# Mutating a minibinder against phospholipase D

The target is a betaproteobacterial phospholipase D: MRSEVAFAPDPAALQLVLKGIGSARQSIHMAAYVFTSKPVALALLDARQRGVEIAVVADRKESTASYSATRFLASKGLAVRLNGRYTILHHKFMIIDQLHVQTGSFNYTAAAASKNAENVLIIWNAADLAARYEAQWQQLWQEAAPLEDGASAAR

The starting binder has 63 residues: MLSEEEEEEEFFRRNPIQFRIMLRVYLMFKAAGDEDSPDFKIYFDEEELEEIRKFVKYLRRLQ

The predicted pose of the binder on its target:
């Protein structure tokens, strides 16, 4: 087990998020509050092209705008759900390959990358920690509804 | 750090993951013939297209 940390607005913060996504070989489960970052959205699509299973659960209220990356990813066929059970789903984390955890304060936005003071932490090779984050992610996923209003008819 | 070009090269050198991903996804859209889609125009507007052109030139100079 080892960790890496980077701090925005230094470009290293976004690069660390992208490094985490780029390392994926099997799966990425993301929980997000605000997700509007083009580089992060493109990285997830790139990973899907490699055969990685991608699923995103995001805050419902923050994800309704047309410029939300959740809409883009859903339109490309990635599994996306919106969770409206909480005042705010305020998580910003990824579980990668059920083994690595990316966390911190970094919303997946351009402002987090270049304007805000943020922290990005990846804990590599932490299966027990990843399992704990996965349990939380699965709860959020089960509570959430698919992003079906903008893409297809009701299930 | 005299020229805009030298600053640009340093930026690409420090952020290679981002630009390699951007290039790969751009090429995916082109291969699929999706250049006219609204999503392509959102994710690859004139600024991103110019960044791609500059990044490609940067990569060729490394050869």
């Amino acid at each position: 087990m080892r960790s890496e940390v980077a701090f925005a607005p230094d470009p290293a913060a976004l690069q660390l998020v992208l490094k985490g996504i780029g390392s994926a070989r099997q799966s990425i489960h993301m929980a997000a509050y605000v997700f509007t970052s083009k580089p992060v959205a493109l990285a997830l699509l790139d990973a899907r092209q490699r055969g990685v299973e991608i699923a995103v659960v995001a805050d419902r209220k923050e994800s309704t705008a047309s410029y939300s990356a959740t809409r883009f990813l859903a339109s490309k066929g990635l599994a996306v759900r919106l969770n409206g059970r909480y005042t705010i789903l305020h998580h910003k984390f990824m579980i990668i390959d059920q083994l690595h955890v990316q966390t911190g304060s970094f919303n997946y936005t351009a402002a987090a990358a270049s304007k805000n003071a943020e922290n990005v932490l990846i804990i590599w090779n932490a299966a027990d920690l990843a399992a704990r984050y996965e349990a939380q992610w699965q709860q959020l996923w089960q509570e959430a509804a698919p992003l079906e209003d903008g893409a297809s008819a009701a299930r | 750090m005299l020229s805009e070009e030298e600053e640009e090269e340093e930026f690409f050198r420090r952020n290679p993951i981002q630009f390699r991903i951007m290039l790969r996804v751009y090429l995916m859209f082109k291969a699929a013939g999706d250049e006219d889609s609204p999503d392509f125009k959102i994710y690859f507007d004139e600024e991103e297209l110019e960044e791609i052109r500059k990044f490609v030139k940067y990569l060729r100079r490394l050869q």

The site is mostly helical. The target's Leu18, Leu42 and Phe72 offer hydrophobic surface, bordered by polar residues including Gln15, Lys38, Asp46 and Lys76. The binder meets it chiefly with its first two helices.

All structures and binding changes here are computed, not measured. Each mutant is built on the running best and compared with it, and mutations always refer to the binder.

## Pro16 to Gln, Arg24 to Asn

In the first helix, Pro16 grazes the target's Gln15 and Arg24 forms a salt bridge with its Asp46. What happens when they become Gln and Asn?

The mutant scores above the start and becomes the running best. Asn24 hydrogen-bonds to Asp46, while Gln16 remains peripheral. The binder's Arg14 gains contacts with the target's Asp10 and Pro11, though some contacts elsewhere disappear. Removing proline may let the helix settle differently, but neither mutation is tested alone.

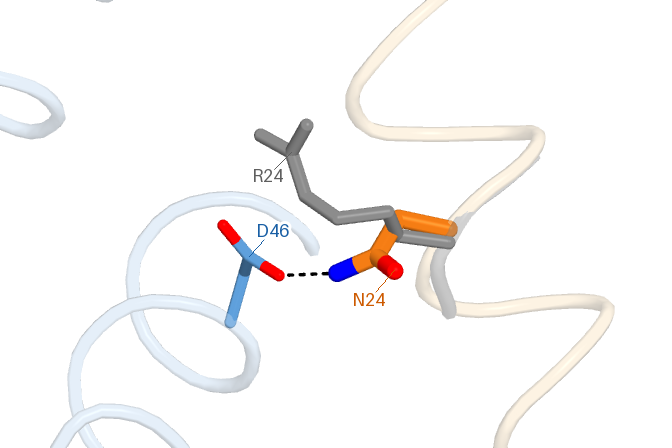
Arg24 to Asn beside Asp46, with the old side chain gray, the new one orange and target residues blue. Only one of the repeated predictions is pictured each time, with dashes for its possible hydrogen bonds; the text goes by what most predictions agree on, which may be fewer bonds.

## Phe44 to Met

Phe44, in a binder loop, rests against the target's Leu42. Can Met do the same job?

This mutant scores below the running best. Met44 hardly reaches Leu42, and the binder's Asn24 loses its hydrogen bond. A broad ring probably covers the leucine better than a flexible chain.

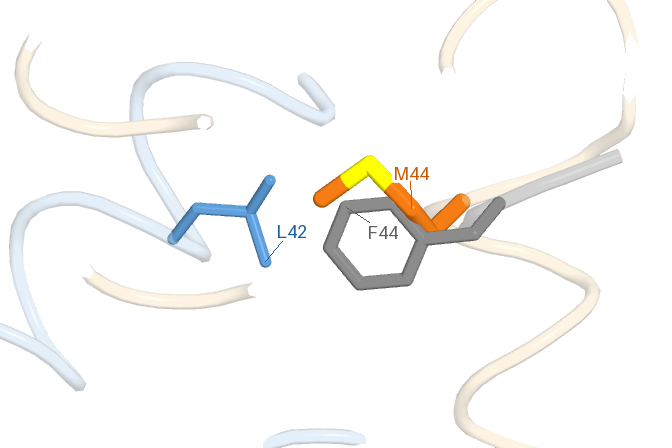
Phe44 to Met beside the target's Leu42.

## Phe29 to Leu, Asp39 to Glu

Phe29 lies against the target's Phe72 and Lys76, while Asp39, in the second helix, touches Phe72 and hydrogen-bonds to Ser75. How do Leu and Glu compare?

Together they are predicted to destabilize the complex. Leu29 trades Phe72 for Leu45, and Glu39 loses the hydrogen bond. New salt bridges to the target's Lys38 and Lys76 apparently cannot offset these losses and others at Asp10 and Gln15.

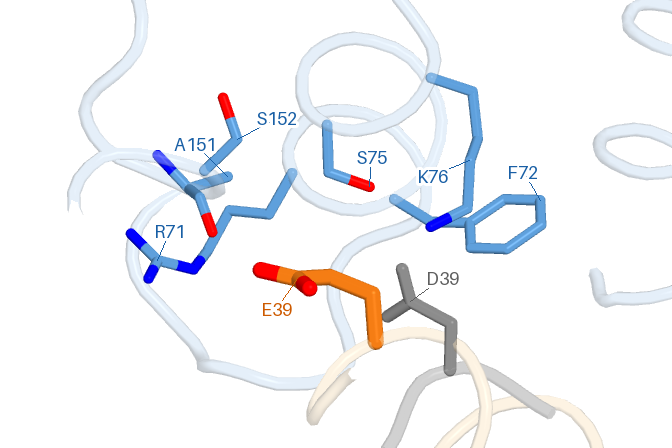
Asp39 to Glu, with the target's Arg71, Phe72, Ser75 and Lys76.

## Asn15 to Leu, Ile21 to Val

Asn15 skims the target's Pro11 and Gln15, and Ile21 nestles among its Leu18, Leu42 and Ala43. What follows from Leu at 15 and Val at 21?

The pair scores far below the running best, with no reliable binding pose. The shorter valine may underfill the hydrophobic patch, though Leu15 could also be responsible.

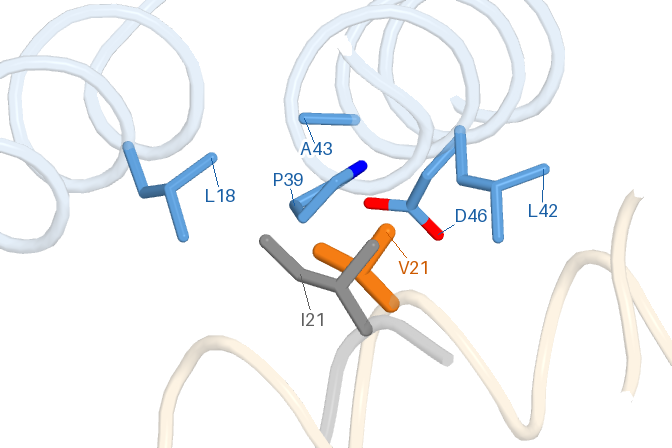
Ile21 to Val among the target's Leu18, Pro39, Leu42, Ala43 and Asp46.

## Met22 to Trp, Asp39 to Leu

Met22 only brushes the target's Leu42, and Asp39 contacts Phe72 and Ser75. How does the interface take Trp and Leu, respectively?

The predicted destabilization is large, and the binder's placement becomes uncertain. Tryptophan may crowd its surroundings, and leucine's side chain cannot hydrogen-bond to Ser75.

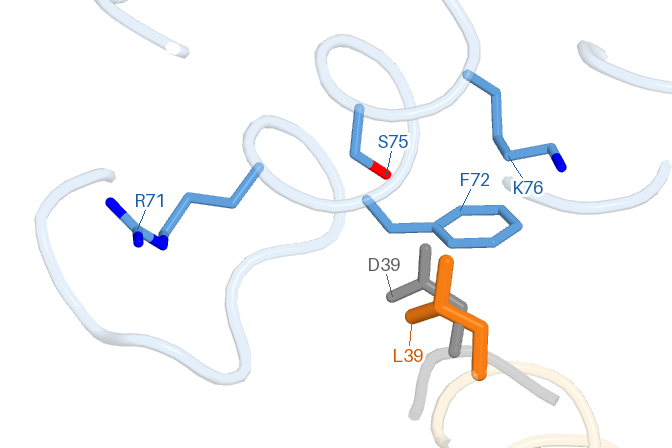
Asp39 to Leu near the target's Arg71, Phe72, Ser75 and Lys76.

## Met22 to Ala, Asn24 to Arg

Met22 has little contact with the target's Leu42, and Asn24 hydrogen-bonds to Asp46. What if they become Ala and Arg?

The combination is predicted to stabilize the complex and is carried forward. Arg24 lies against Asp46 and restores the salt bridge, while Ala22 stays marginal. The binder's Glu48 loses its bridge to the target's Lys38. Charge pairing at 24 or alanine's preference for helices could explain the gain.

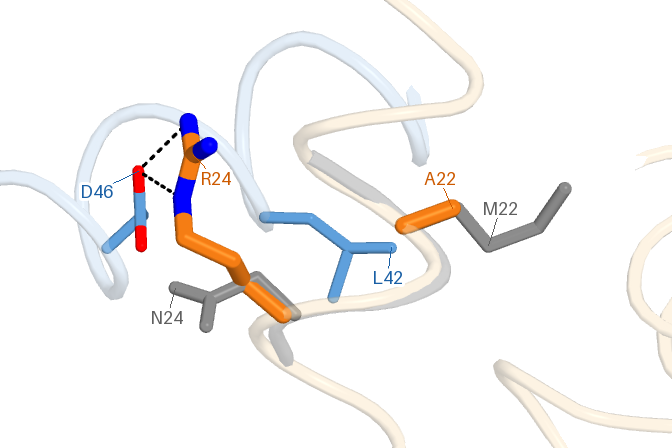
Asn24 to Arg and Met22 to Ala, with the target's Leu42 and Asp46.

## Gln18 to Ala

Gln18 sits against the target's Leu18 and Pro39 and shares a backbone hydrogen bond with Gln15. Is alanine enough here?

Ala18 scores far below the running best and yields no dependable pose. A lone methyl group probably provides too little surface to seat this part of the helix.

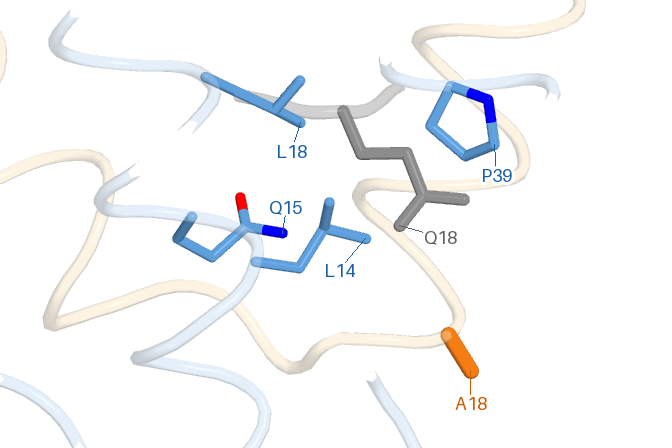
Gln18 to Ala, laid onto the earlier pose, with the target's Leu14, Gln15, Leu18 and Pro39.

## Gln16 to Gly

Gln16 makes only glancing contact with the target's Gln15. What does glycine do in its place?

It is predicted to destabilize the complex. Gly16 is equally peripheral, but the binder's Gln18 loses its backbone hydrogen bond to Gln15. Glycine's flexibility may loosen the helix.

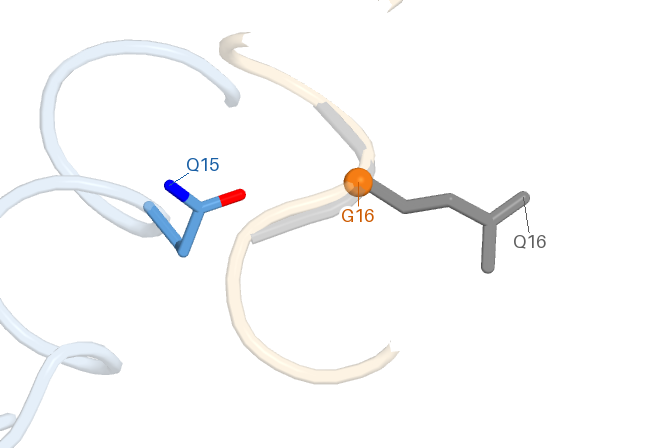
Gln16 to Gly beside the target's Gln15.

## Gln18 to Thr

Gln18 contacts the target's Gln15, Leu18 and Pro39. How does threonine fare there?

It scores about level with the running best, so Gln18 stays. Thr18 gives up Leu18 but hydrogen-bonds to Gln15 and still touches Pro39. Its hydroxyl and extra bulk may supply what alanine lacks.

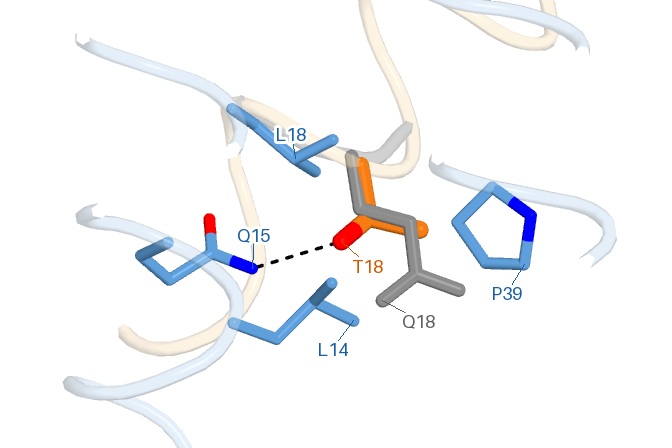
Gln18 to Thr, with the target's Leu14, Gln15, Leu18 and Pro39.

## Asn15 to Met, Phe29 to Leu

Asn15 sits at the fringe by the target's Pro11 and Gln15, and Phe29 presses on Phe72 and Lys76. What is the effect of Met15 with Leu29?

The mutant falls far below the running best, with no trustworthy pose. Both Leu29 mutants lose ground, as do both with a hydrophobic residue at 15, so either mutation could be the cause.

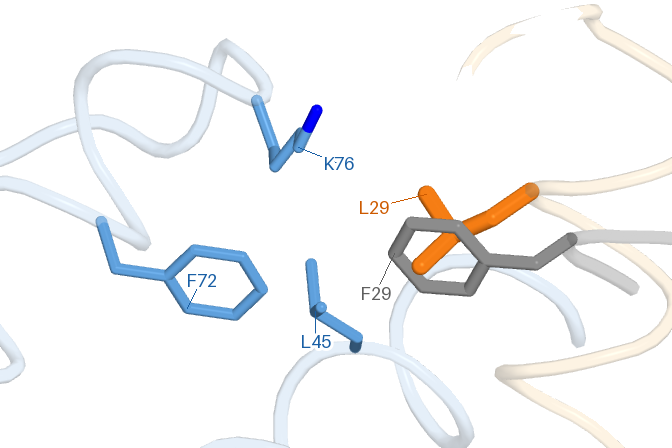
Phe29 to Leu, with the target's Leu45, Phe72 and Lys76.

## Arg14 to Asn, Arg24 to Phe

Arg14 pairs with the target's Asp10 and leans on Pro11, while Arg24 pairs with Asp46. Can Asn and Phe stand in for them?

A large destabilization is predicted, and no convincing pose emerges. Neither replacement is charged, so both aspartates lose their salt-bridge partners, a plausible cause.

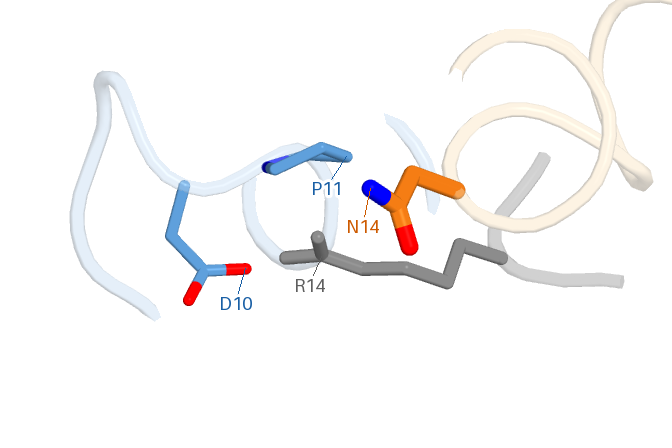
Arg14 to Asn beside the target's Asp10 and Pro11.

## Glu48 to Ala

Glu48, in the third helix, now has no consistent contact with the target. Does alanine make a difference?

The mutant scores above the running best and replaces it. Ala48 makes no steady contact either, so contacts do not explain the gain. Alanine may steady the helix or ease repulsion in this acidic stretch of the binder.

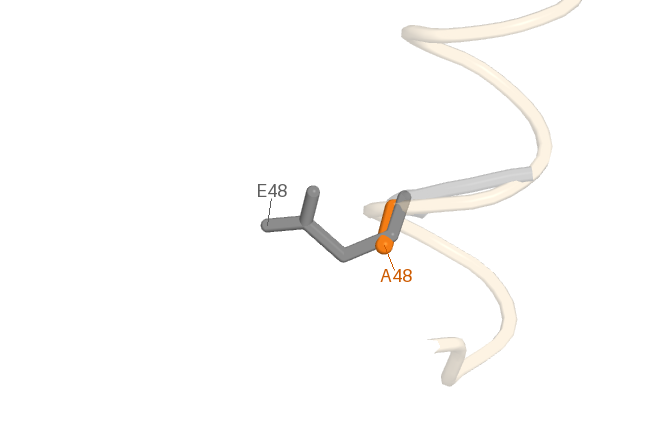
Glu48 to Ala, with no target residue close enough to draw.

## Ile21 to Leu, Asp39 to Thr

Ile21 touches the target's Leu18, Leu42, Ala43 and Asp46, and Asp39 meets Phe72 and Ser75. What comes of Leu21 with Thr39?

They are predicted to destabilize the complex greatly. Leu21 no longer reaches Leu18, and Thr39 keeps Phe72 but loses the hydrogen bond to Ser75. Exact shape may matter at either position.

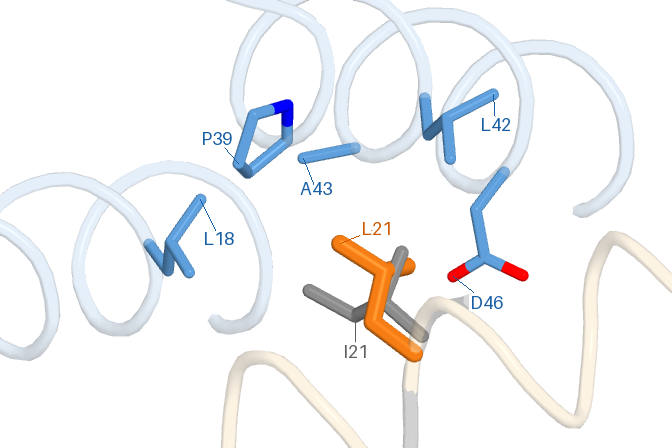
Ile21 to Leu among the target's Leu18, Pro39, Leu42, Ala43 and Asp46.

## Ala22 to Pro, Ile42 to Ala

Ala22 grazes the target's Leu42, and the binder's Ile42 has a backbone hydrogen bond with Lys38. How do Pro22 and Ala42 perform?

They score far below the running best, leaving the pose unresolved. Proline within a helix tends to kink it, and trimming Ile42 may also weaken the binder's fold.

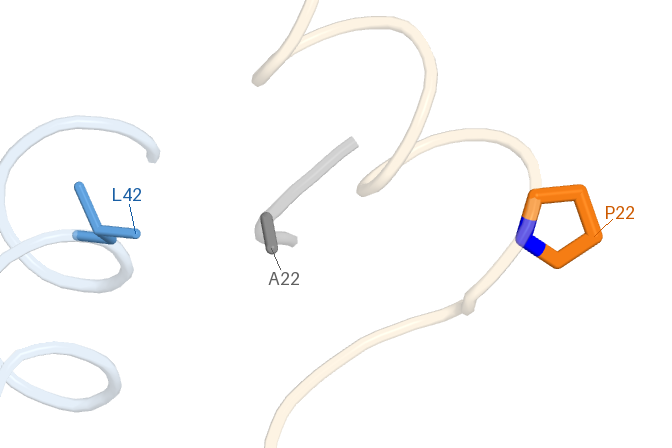
Ala22 to Pro, laid onto the earlier pose, beside the target's Leu42.

## Arg14 to Val, Tyr43 to Trp

Arg14 engages the target's Asp10 and Pro11, while Tyr43, in the second helix, spans Lys38, Ala41, Leu42 and Phe72. What happens with Val and Trp?

The predicted loss of stability is large. Val14 keeps Pro11 but cannot form the salt bridge, and Trp43 retains tyrosine's partners. The missing bridge is the visible difference, although the larger ring may also fit less comfortably.

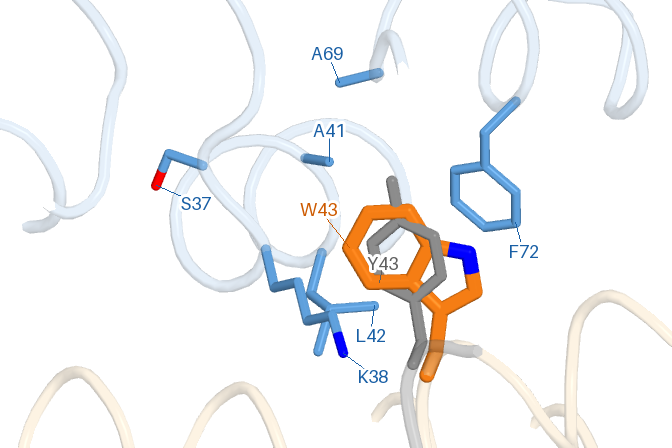
Tyr43 to Trp, with the target's Lys38, Ala41, Leu42 and Phe72.

## Asp34 to Glu, Tyr43 to Met

Asp34, in a loop, just reaches the target's Lys76, and Tyr43 covers Lys38, Ala41, Leu42 and Phe72. Where do Glu34 and Met43 leave the design?

Its score is essentially unchanged, and the running best stands. The longer Glu34 forms a salt bridge with Lys76, while Met43 keeps those partners except Ala41. A gain and a loss may cancel.

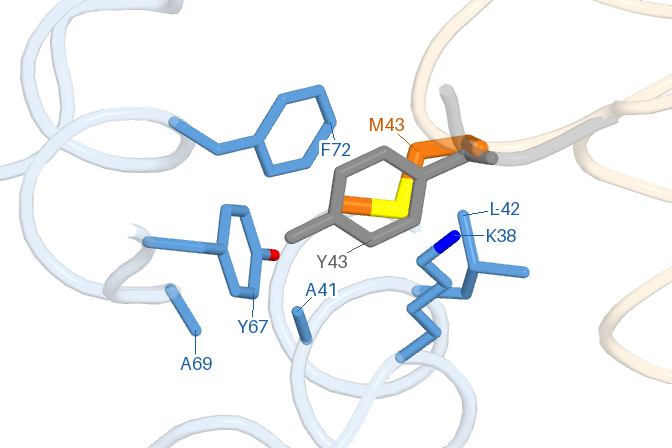
Tyr43 to Met, with the target's Lys38, Ala41, Leu42 and Phe72.

## Asn15 to His, Ile17 to Met

Asn15 lightly touches the target's Pro11 and Gln15, and Ile17 lies along its Gln15, Leu18 and Lys19. What do His and Met bring?

The pair scores below the running best. His15 settles on Pro11 and Met17 keeps isoleucine's contacts, but the binder's Gln18 leaves Leu18 and alters its bonding to Gln15. The helix may sit less snugly.

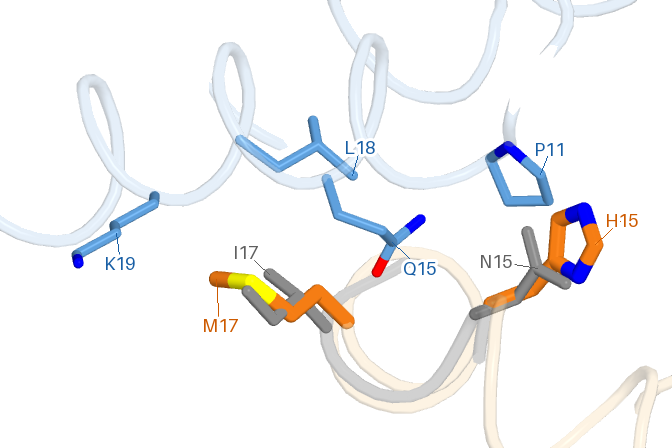
Ile17 to Met and Asn15 to His, with the target's Pro11, Gln15, Leu18 and Lys19.

## Arg24 to Gln, Met28 to Ile

Arg24 bridges to the target's Asp46, and Met28 rests on Asp46 and Gln49. How do Gln and Ile serve here?

The prediction is a less stable complex. Gln24 scarcely meets Asp46, and Ile28 keeps only Gln49. The binder's Asp39 gains a salt bridge with Lys76, apparently too little to make up for uncovering Asp46.

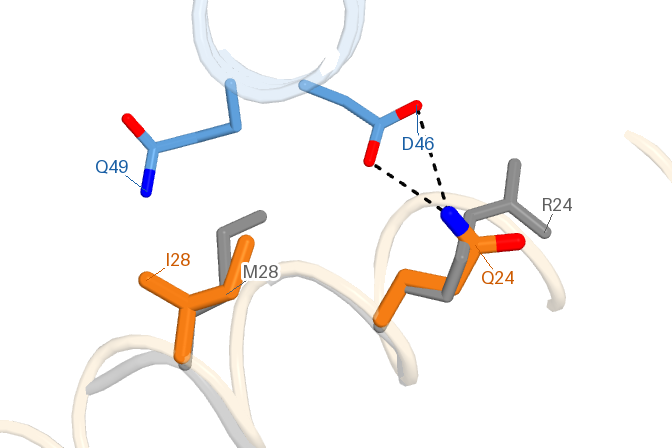
Met28 to Ile and Arg24 to Gln, with the target's Asp46 and Gln49.

## Ile17 to Lys, Phe44 to His

Ile17 contacts the target's Gln15, Leu18 and Lys19, and Phe44 covers Leu42. What results from Lys17 with His44?

This mutant scores far below the running best and has no reliable pose. Both mutations make hydrophobic contacts more polar, and Lys17 may also repel Lys19.

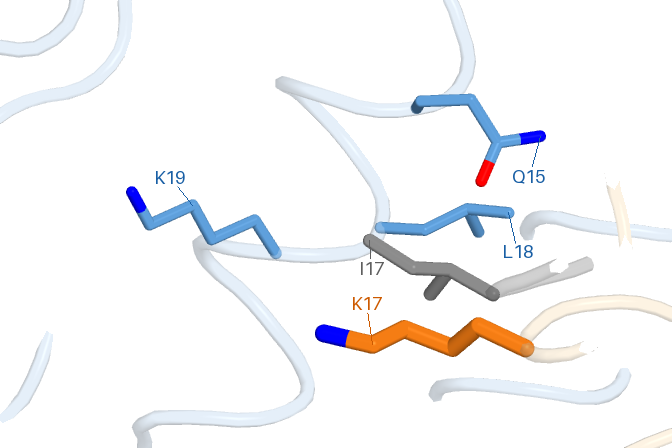
Ile17 to Lys, with the target's Gln15, Leu18 and Lys19.

## The resulting design and its interface

The best design carries Pro16 to Gln, Met22 to Ala and Glu48 to Ala. It scores far above the start, with a confidently predicted interface.

Its sequence is: MLSEEEEEEEFFRRNQIQFRIALRVYLMFKAAGDEDSPDFKIYFDEEALEEIRKFVKYLRRLQ

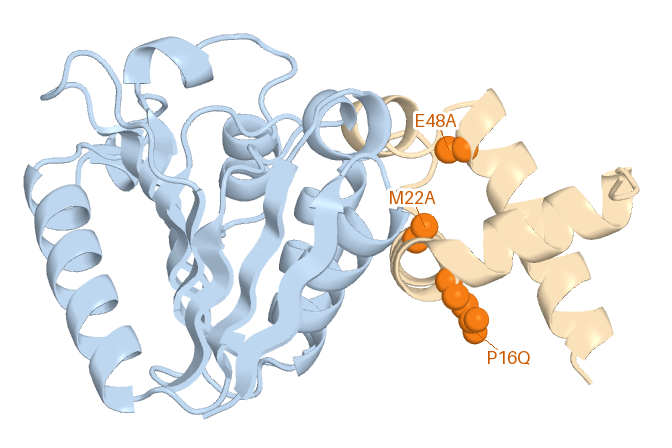
The final complex, target pale blue and binder pale orange, with side chains that differ from the start as orange spheres.

The predictions favor a hydrophobic center, with the binder's Ile17, Ile21, Val25 and Phe44 over the target's Leu18 and Leu42, and Phe29 and Tyr43 against Phe72. Met can serve at 43, at least alongside Glu34. Position 18 suits Gln or Thr, which bond to Gln15 and touch Pro39.

Around the rim, they favor Arg14 facing Asp10, Arg24 and Met28 at Asp46, and Asp39 bonding to Ser75. The retained mutations all lie at or beyond the interface's edge, and all introduce helix-friendly residues.

The predictions argue against Gly16, Ala18 and Met44, each tested alone. Evidence from paired mutations also cautions against hydrophobic residues at 15, Trp or Pro at 22, reshaping Ile21, replacing Arg14 or Asp39, and putting polar side chains over the target's leucines at positions 17 and 44.